# Editing a minibinder against a Paenibacillus N-acetyltransferase

The target is an N-acetyltransferase from Paenibacillus.

Target sequence: MNRTPPLSPGGRFETGRLYLRLLAPEDALALLDYRQRNRAEHAPWEPVRGEAFFTAEAQQAAIRGFEDESATDRAYSFGVFHQPDGLLIGTVRLSHIGRGPFQNAYVGYSIDAAYGGRGLMTEALRECLRIAFGPLGLHRVQAAIIPRNVRSLRVAEKCGFVRIGLSPRYLNIAGVWEDHILFALTSEDFG

Starting binder: DDDDDDDSFFFFLREFLRFLRFLYKKYGKSMYASGISLFFSFVRSGNFPAFLRRLRRLRRILR

Predicted structure:
Amino acid sequence: MNRTPPLSPGGRFETGRLYLRLLAPEDALALLDYRQRNRAEHAPWEPVRGEAFFTAEAQQAAIRGFEDESATDRAYSFGVFHQPDGLLIGTVRLSHIGRGPFQNAYVGYSIDAAYGGRGLMTEALRECLRIAFGPLGLHRVQAAIIPRNVRSLRVAEKCGFVRIGLSPRYLNIAGVWEDHILFALTSEDFG
Amino acid sequence: DDDDDDDSFFFFLREFLRFLRFLYKKYGKSMYASGISLFFSFVRSGNFPAFLRRLRRLRRILR
């Protein structure tokens, strides 16, 4: 009875310097370009990806998957766009959505290497949390961050995430089963 | 050389239009729309060198 409807595909969620919206088929080239131009800087923090990932076909298929996930309330994959020029400069994704007594999502995020260090990822993640706790009706969001990824840790801390603890060998990242620090934030503490 | 500035812009536009035709022919309407969206991003930014680098990179990986 308390079902939150899925987000409308075309809506924008604006911040001071950014807007977020669900990635759509017209974003395929922007996403491919984003992935390719950030390939080296992002690789240490992501699962291993072969050349097939960096193709138009793969990004088109990914976006079709994102649309299906959002239509069925399983995940929401946002592009982060720079307000002045509409350039895709980041991603924020809510996934593994669990409803019922859990009302939880996992969050992952990335930013263009050229746009780092300006508070933009924090600004984007805050808006994503507002979407999660507001229109999506979630209670809790969690993140998992490799301890040496200091920039990602600072973003989570600035957004009010609370450290739960260290989870050994949590995910296979860049070919290695990496420890992750687990974080969570509930709607009561977001403000 | 009389045409350098105008030829540079027209050369860019011609190359971009060829890129759009390639997208439509190989990938269909949705990828063509994606190319149009890329063009609007360029128009807003006005940064020819950055946009050319993006276009060259995309052409390389799209083959």

All structures and effects on binding described here are computer predictions, not laboratory measurements.

## Helix 3 and the target's Q36 and R37

What does R57T do on the binder's third helix? R57 forms a salt bridge with the target's D33 and lies against Q36 and R37. The result is a large predicted gain, and this design becomes the running best. T57 touches only Q36, while the binder's R54 settles against R37 and its F42 reaches L87. Removing a positive charge from beside the target's R37 probably outweighs the lost salt bridge, especially as R54 still pairs with D33.

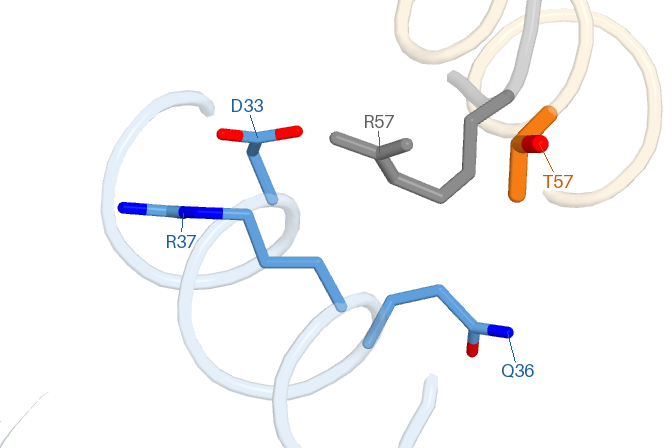
R57T near the target's D33, Q36 and R37, with the old side chain in gray, the new one in orange and target residues in blue. Only one of the repeated predictions is pictured each time, with dashes for its possible hydrogen bonds; the description keeps to bonds found in a majority of the models.

## The L29 patch and the loop around G86

How does the binder respond to L20I/M31F? L20, on helix 1, has no lasting contact with the target, while M31, on helix 2, rests against the target's L29, A56 and Q60. Together the edits bring a large predicted loss. I20 stays out of contact and F31 adds A28, but the binder's Y27 leaves A56, L38 leaves L29, and S41 loses its hydrogen bond to the target's G86. The rigid ring may shift helix 2, though this step cannot separate the edits.

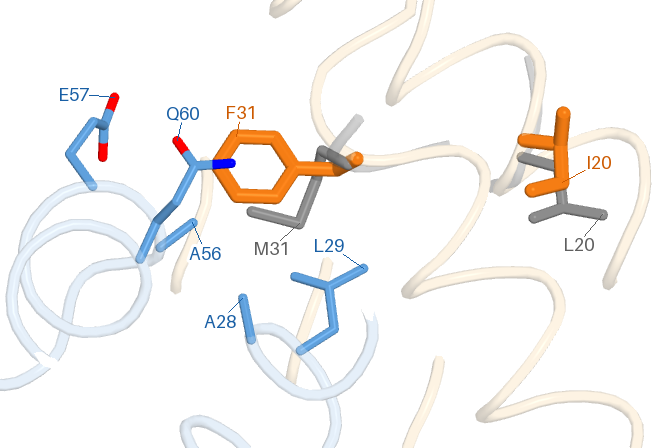
M31F and L20I, shown with the target's A28, L29, A56, E57 and Q60.

What about S41L/R44Q, further along helix 2? S41 hydrogen-bonds to the backbone of the target's G86 and touches L87, and R44 leans on D85. The predicted loss is large, and the binder can no longer be placed reliably on the target. Leucine's side chain cannot hydrogen-bond and glutamine offers no positive charge to D85, so either edit could be responsible.

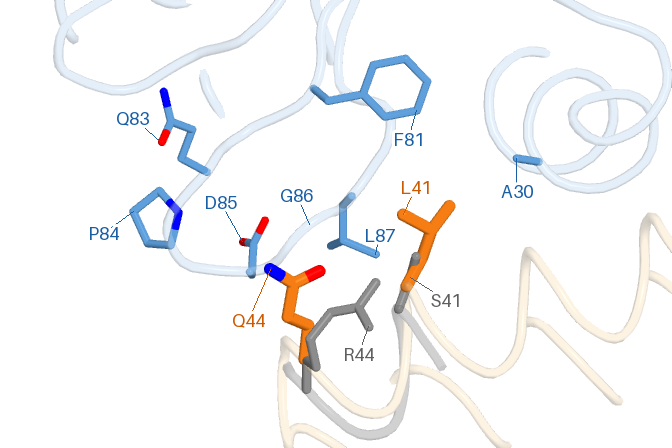
S41L and R44Q by the target's loop residues P84, D85, G86 and L87.

Where does F19Y/G35M lead? The binder's F19, on helix 1, sits against the target's L29, and G35, on helix 2, just grazes it. This pair ends in a large predicted loss, with no trustworthy bound structure. Tyrosine may bring a hydroxyl into a greasy contact, or methionine may need room that only glycine leaves.

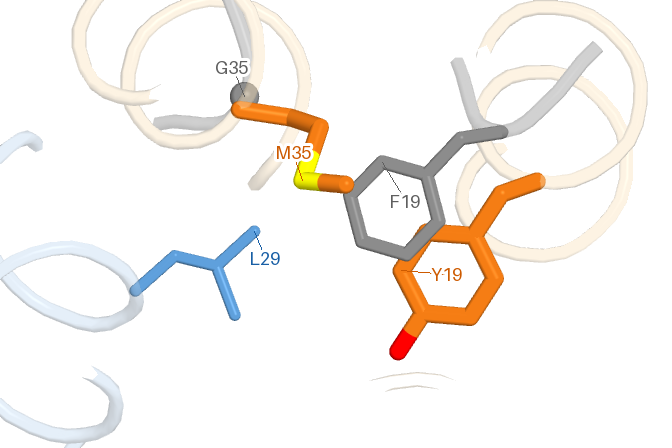
G35M and F19Y around the target's L29.

What happens with S41Q alone? In the running best, the binder's serine still bonds to the G86 backbone and touches L87. The swap gives a predicted loss. Q41 lies against the target's G86 and L87 but bonds to the backbone of L88 instead, and the binder's L58 comes off L29. A short polar side chain seems to hold this loop at a better distance than a long one.

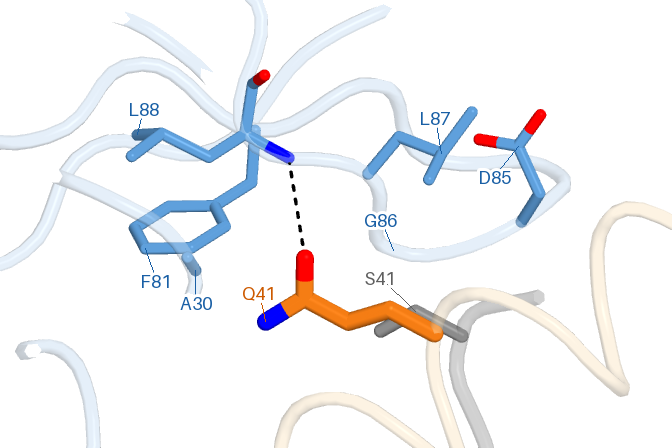
S41Q with the target's D85, G86, L87 and L88.

And L13K/R44K? L13, on helix 1, makes no consistent contact, and R44 rests on the target's D85. Here there is a predicted gain, and both edits join the running best. K13 remains out of contact and K44 keeps D85, while the binder's S41 and S45 gain hydrogen bonds to that residue's backbone and side chain, respectively. The slimmer lysine may let helix 2 sit closer to the loop, but K13 could also help indirectly.

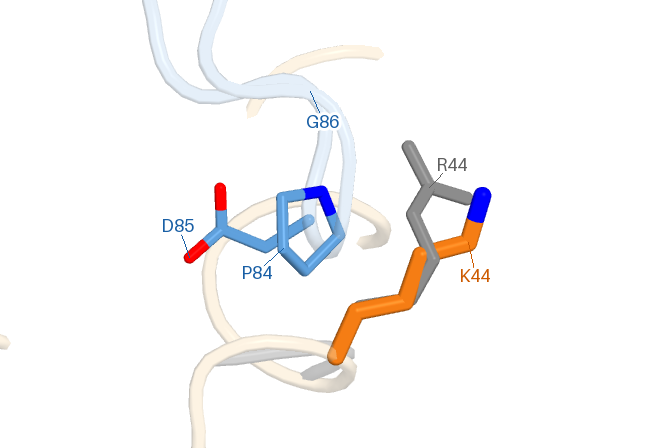
R44K beside the target's P84, D85 and G86.

How does M31F/S45A fare on this new background? M31 now touches the target's A28, L29, A56 and Q60, while S45 hydrogen-bonds to D85 and touches L87. A large predicted loss follows, leaving the binder's placement uncertain. The pair adds bulk at one end of helix 2 and removes a hydroxyl at the other, and either or both could matter.

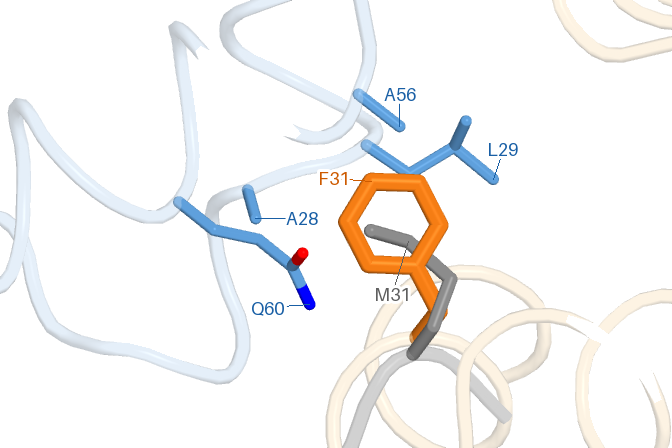
M31F among the target's A28, L29, A56 and Q60.

What comes of S30E, near the start of helix 2? The binder's S30 only brushes the target's P25. This single edit causes a large predicted loss. E30 makes fuller contact with P25, but the binder's S34 loses its hydrogen bond to the A28 backbone and S45 lets go of D85. The new negative charge may be repelled by the target's nearby E26 and D27, dislodging the helix.

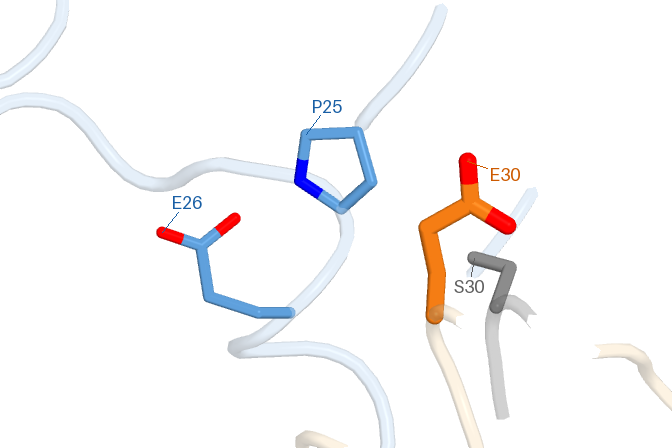
S30E next to the target's P25 and E26.

## Contacts along helices 2 and 3

What is the effect of F51A/T57N, both on helix 3? F51 skims the target's L87, and T57 rests on Q36. The outcome is a predicted gain, so both edits are carried forward. A51 has no regular contact, N57 lightly touches the target's Q36 and R37, and the binder's S45 loses its hydrogen bond to D85. These contacts do not explain the improvement, and neither edit can take the credit alone.

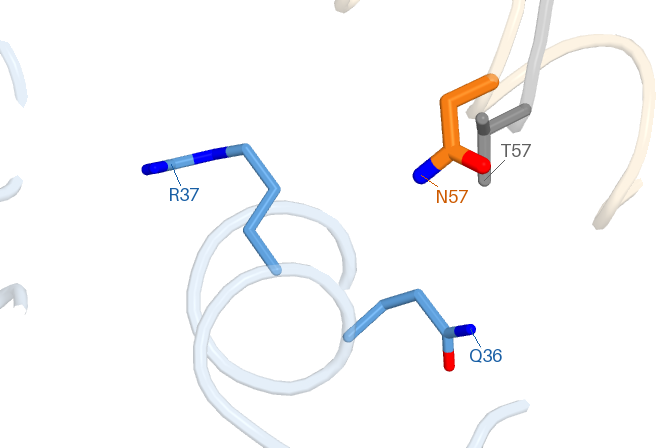
T57N near the target's Q36 and R37.

What does M31F do without a second edit? In the running best, the methionine lies against the target's L29, A56 and Q60. On its own, the edit yields a predicted loss. F31 again adds A28, but the binder's L38 and L58 both lose L29, even as L23 and S34 pick it up. Flexible methionine probably fits without disturbing its neighbours, which is consistent with both earlier M31F designs doing poorly.

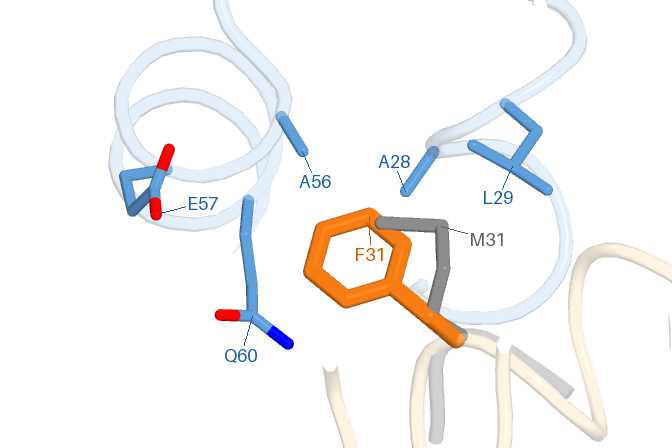
M31F with the target's A28, L29, A56, E57 and Q60.

How do the hydrophobic swaps F42M/L62I turn out? The binder's F42 sits on the target's L87, and L62, at the end of helix 3, meets L32 and A56. They add up to a predicted loss. M42 hardly reaches L87, I62 keeps the same partners, and the binder's Y27 gains a hydrogen bond to the target's E57. Thinner cover over L87 is a plausible cause, although isoleucine's different shape may contribute.

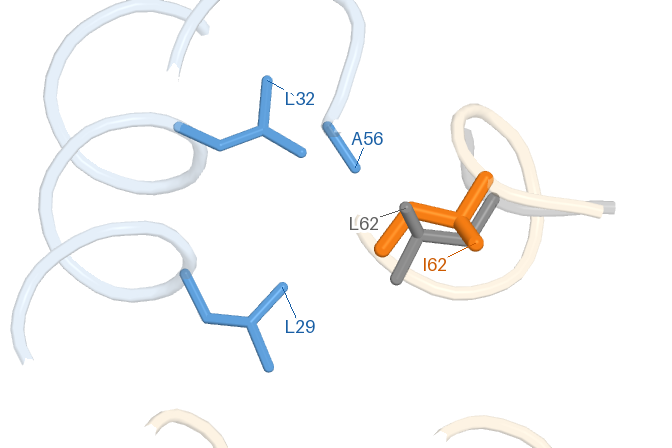
L62I by the target's L29, L32 and A56.

What follows from A33E/N57T? The binder's A33, on helix 2, has no stable contact, and N57 is at the fringe of the target's Q36 and R37. Predicted binding is essentially unchanged, and the running best stays. E33 also makes no lasting contact, and T57 grazes Q36. Unless the edits offset each other, threonine and asparagine suit position 57 about equally, hinting that F51A mattered in the earlier pair.

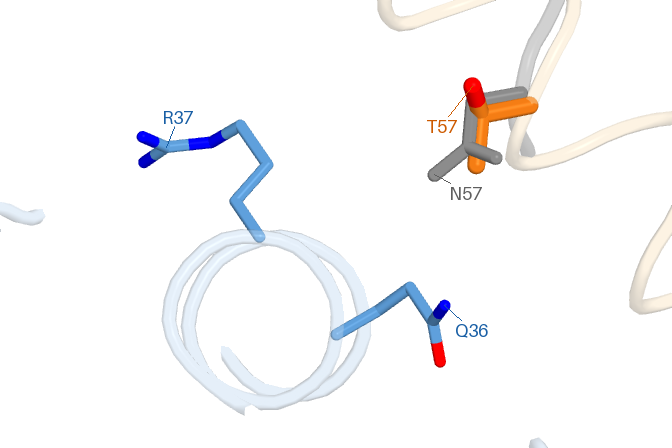
N57T beside the target's Q36 and R37.

What about R54L on helix 3? Much like the original R57, the binder's R54 forms a salt bridge with the target's D33 while lying against the positive R37. The edit produces a large predicted loss. L54 touches D33 but cannot pair with its charge, and the binder's S41 loses its hold on D85, G86 and L87. With R57 already gone, this salt bridge is likely an anchor that also keeps helix 2 in position.

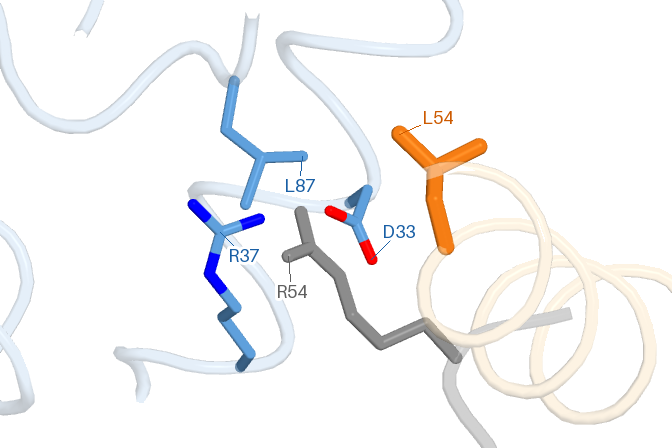
R54L with the target's D33, R37 and L87.

## Helix 2 and the target's E26

What does S37T do? The binder's S37 makes only glancing contact with the target's E26. There is no real predicted gain or loss, and the edit is not kept. T37 touches E26 just as lightly, so this edge of the interface apparently has room for an extra methyl group.

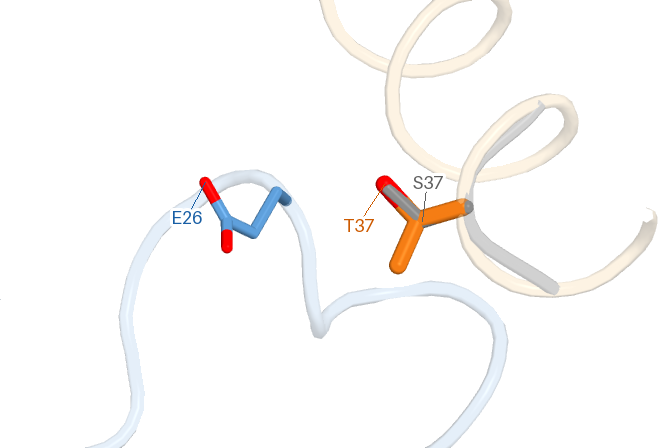
S37T near the target's E26.

And S34A/S45N? The binder's S34 touches the target's E26 and hydrogen-bonds to the backbone of E26, A28 and L29, while S45 rests on D85. The prediction comes out about level, leaving the running best in place. A34 keeps the E26 contact without the hydrogen bonds, and N45 bonds to D85 and reaches L87. Either the new contacts compensate, or the serine's bonds matter less than they appear to.

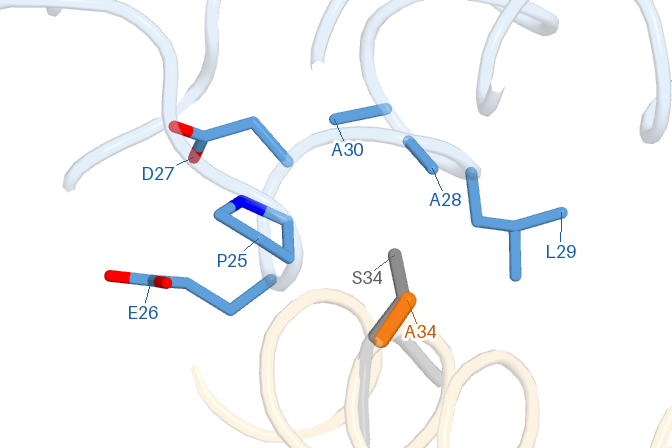
S34A alongside the target's stretch from P25 to A30.

## The target's L29 and L32

What happens with L23D/I61S? L23, on helix 1, lightly touches the target's L29, and I61, on helix 3, lies against L32 and Q36. The answer is a large predicted loss, with no dependable binding arrangement. Both edits put polar groups beside target leucines, which probably weakens the hydrophobic patch, though their shares cannot be separated.

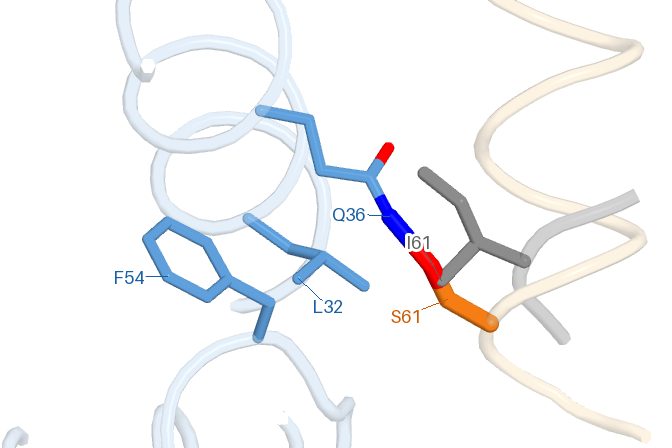
I61S near the target's L32, Q36 and F54.

## What this target wants from a binder

The best design overall is the one made by F51A/T57N. It differs from the start by L13K/R44K/F51A/R57N, shows a large predicted gain over it, and has a confidently modelled interface.

Final binder: DDDDDDDSFFFFKREFLRFLRFLYKKYGKSMYASGISLFFSFVKSGNFPAALRRLRNLRRILR

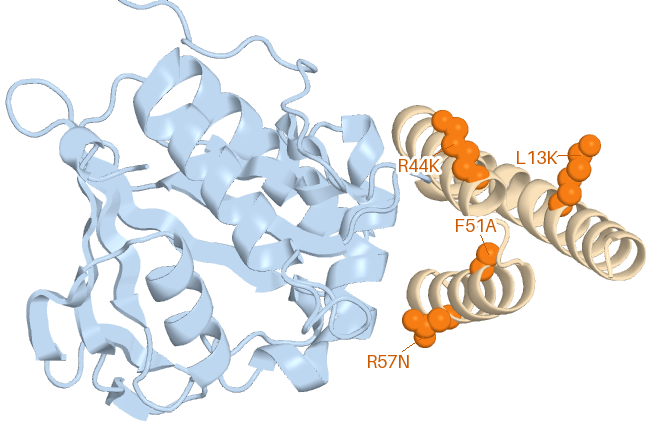
The whole final complex, with the target in pale blue, the binder in pale orange and side chains that differ from the start as orange spheres.

The predictions favor a hydrophobic face over the target's L29, L32 and A56, supplied by the binder's F19, Y27, M31, L38, L58, I61 and L62. Flexible methionine is preferred to phenylalanine at position 31. Pairs of edits that add polarity or bulk around this patch do badly.

At the target's D85 to L87 loop, the predictions favor a small hydrogen-bonding serine at binder position 41. The best design backs it with an aromatic ring at 42, a positive lysine at 44 and a polar side chain at 45, though these were varied only in pairs. Near the target's D33 and R37, the preference is for arginine at binder position 54 and a small, neutral polar residue at 57.

Binder positions 33 and 37 appear tolerant, and S34 may be replaceable despite its backbone hydrogen bonds. The predictions argue most clearly against arginine at binder position 57, glutamate at 30, and giving up the salt bridge between the binder's R54 and the target's D33.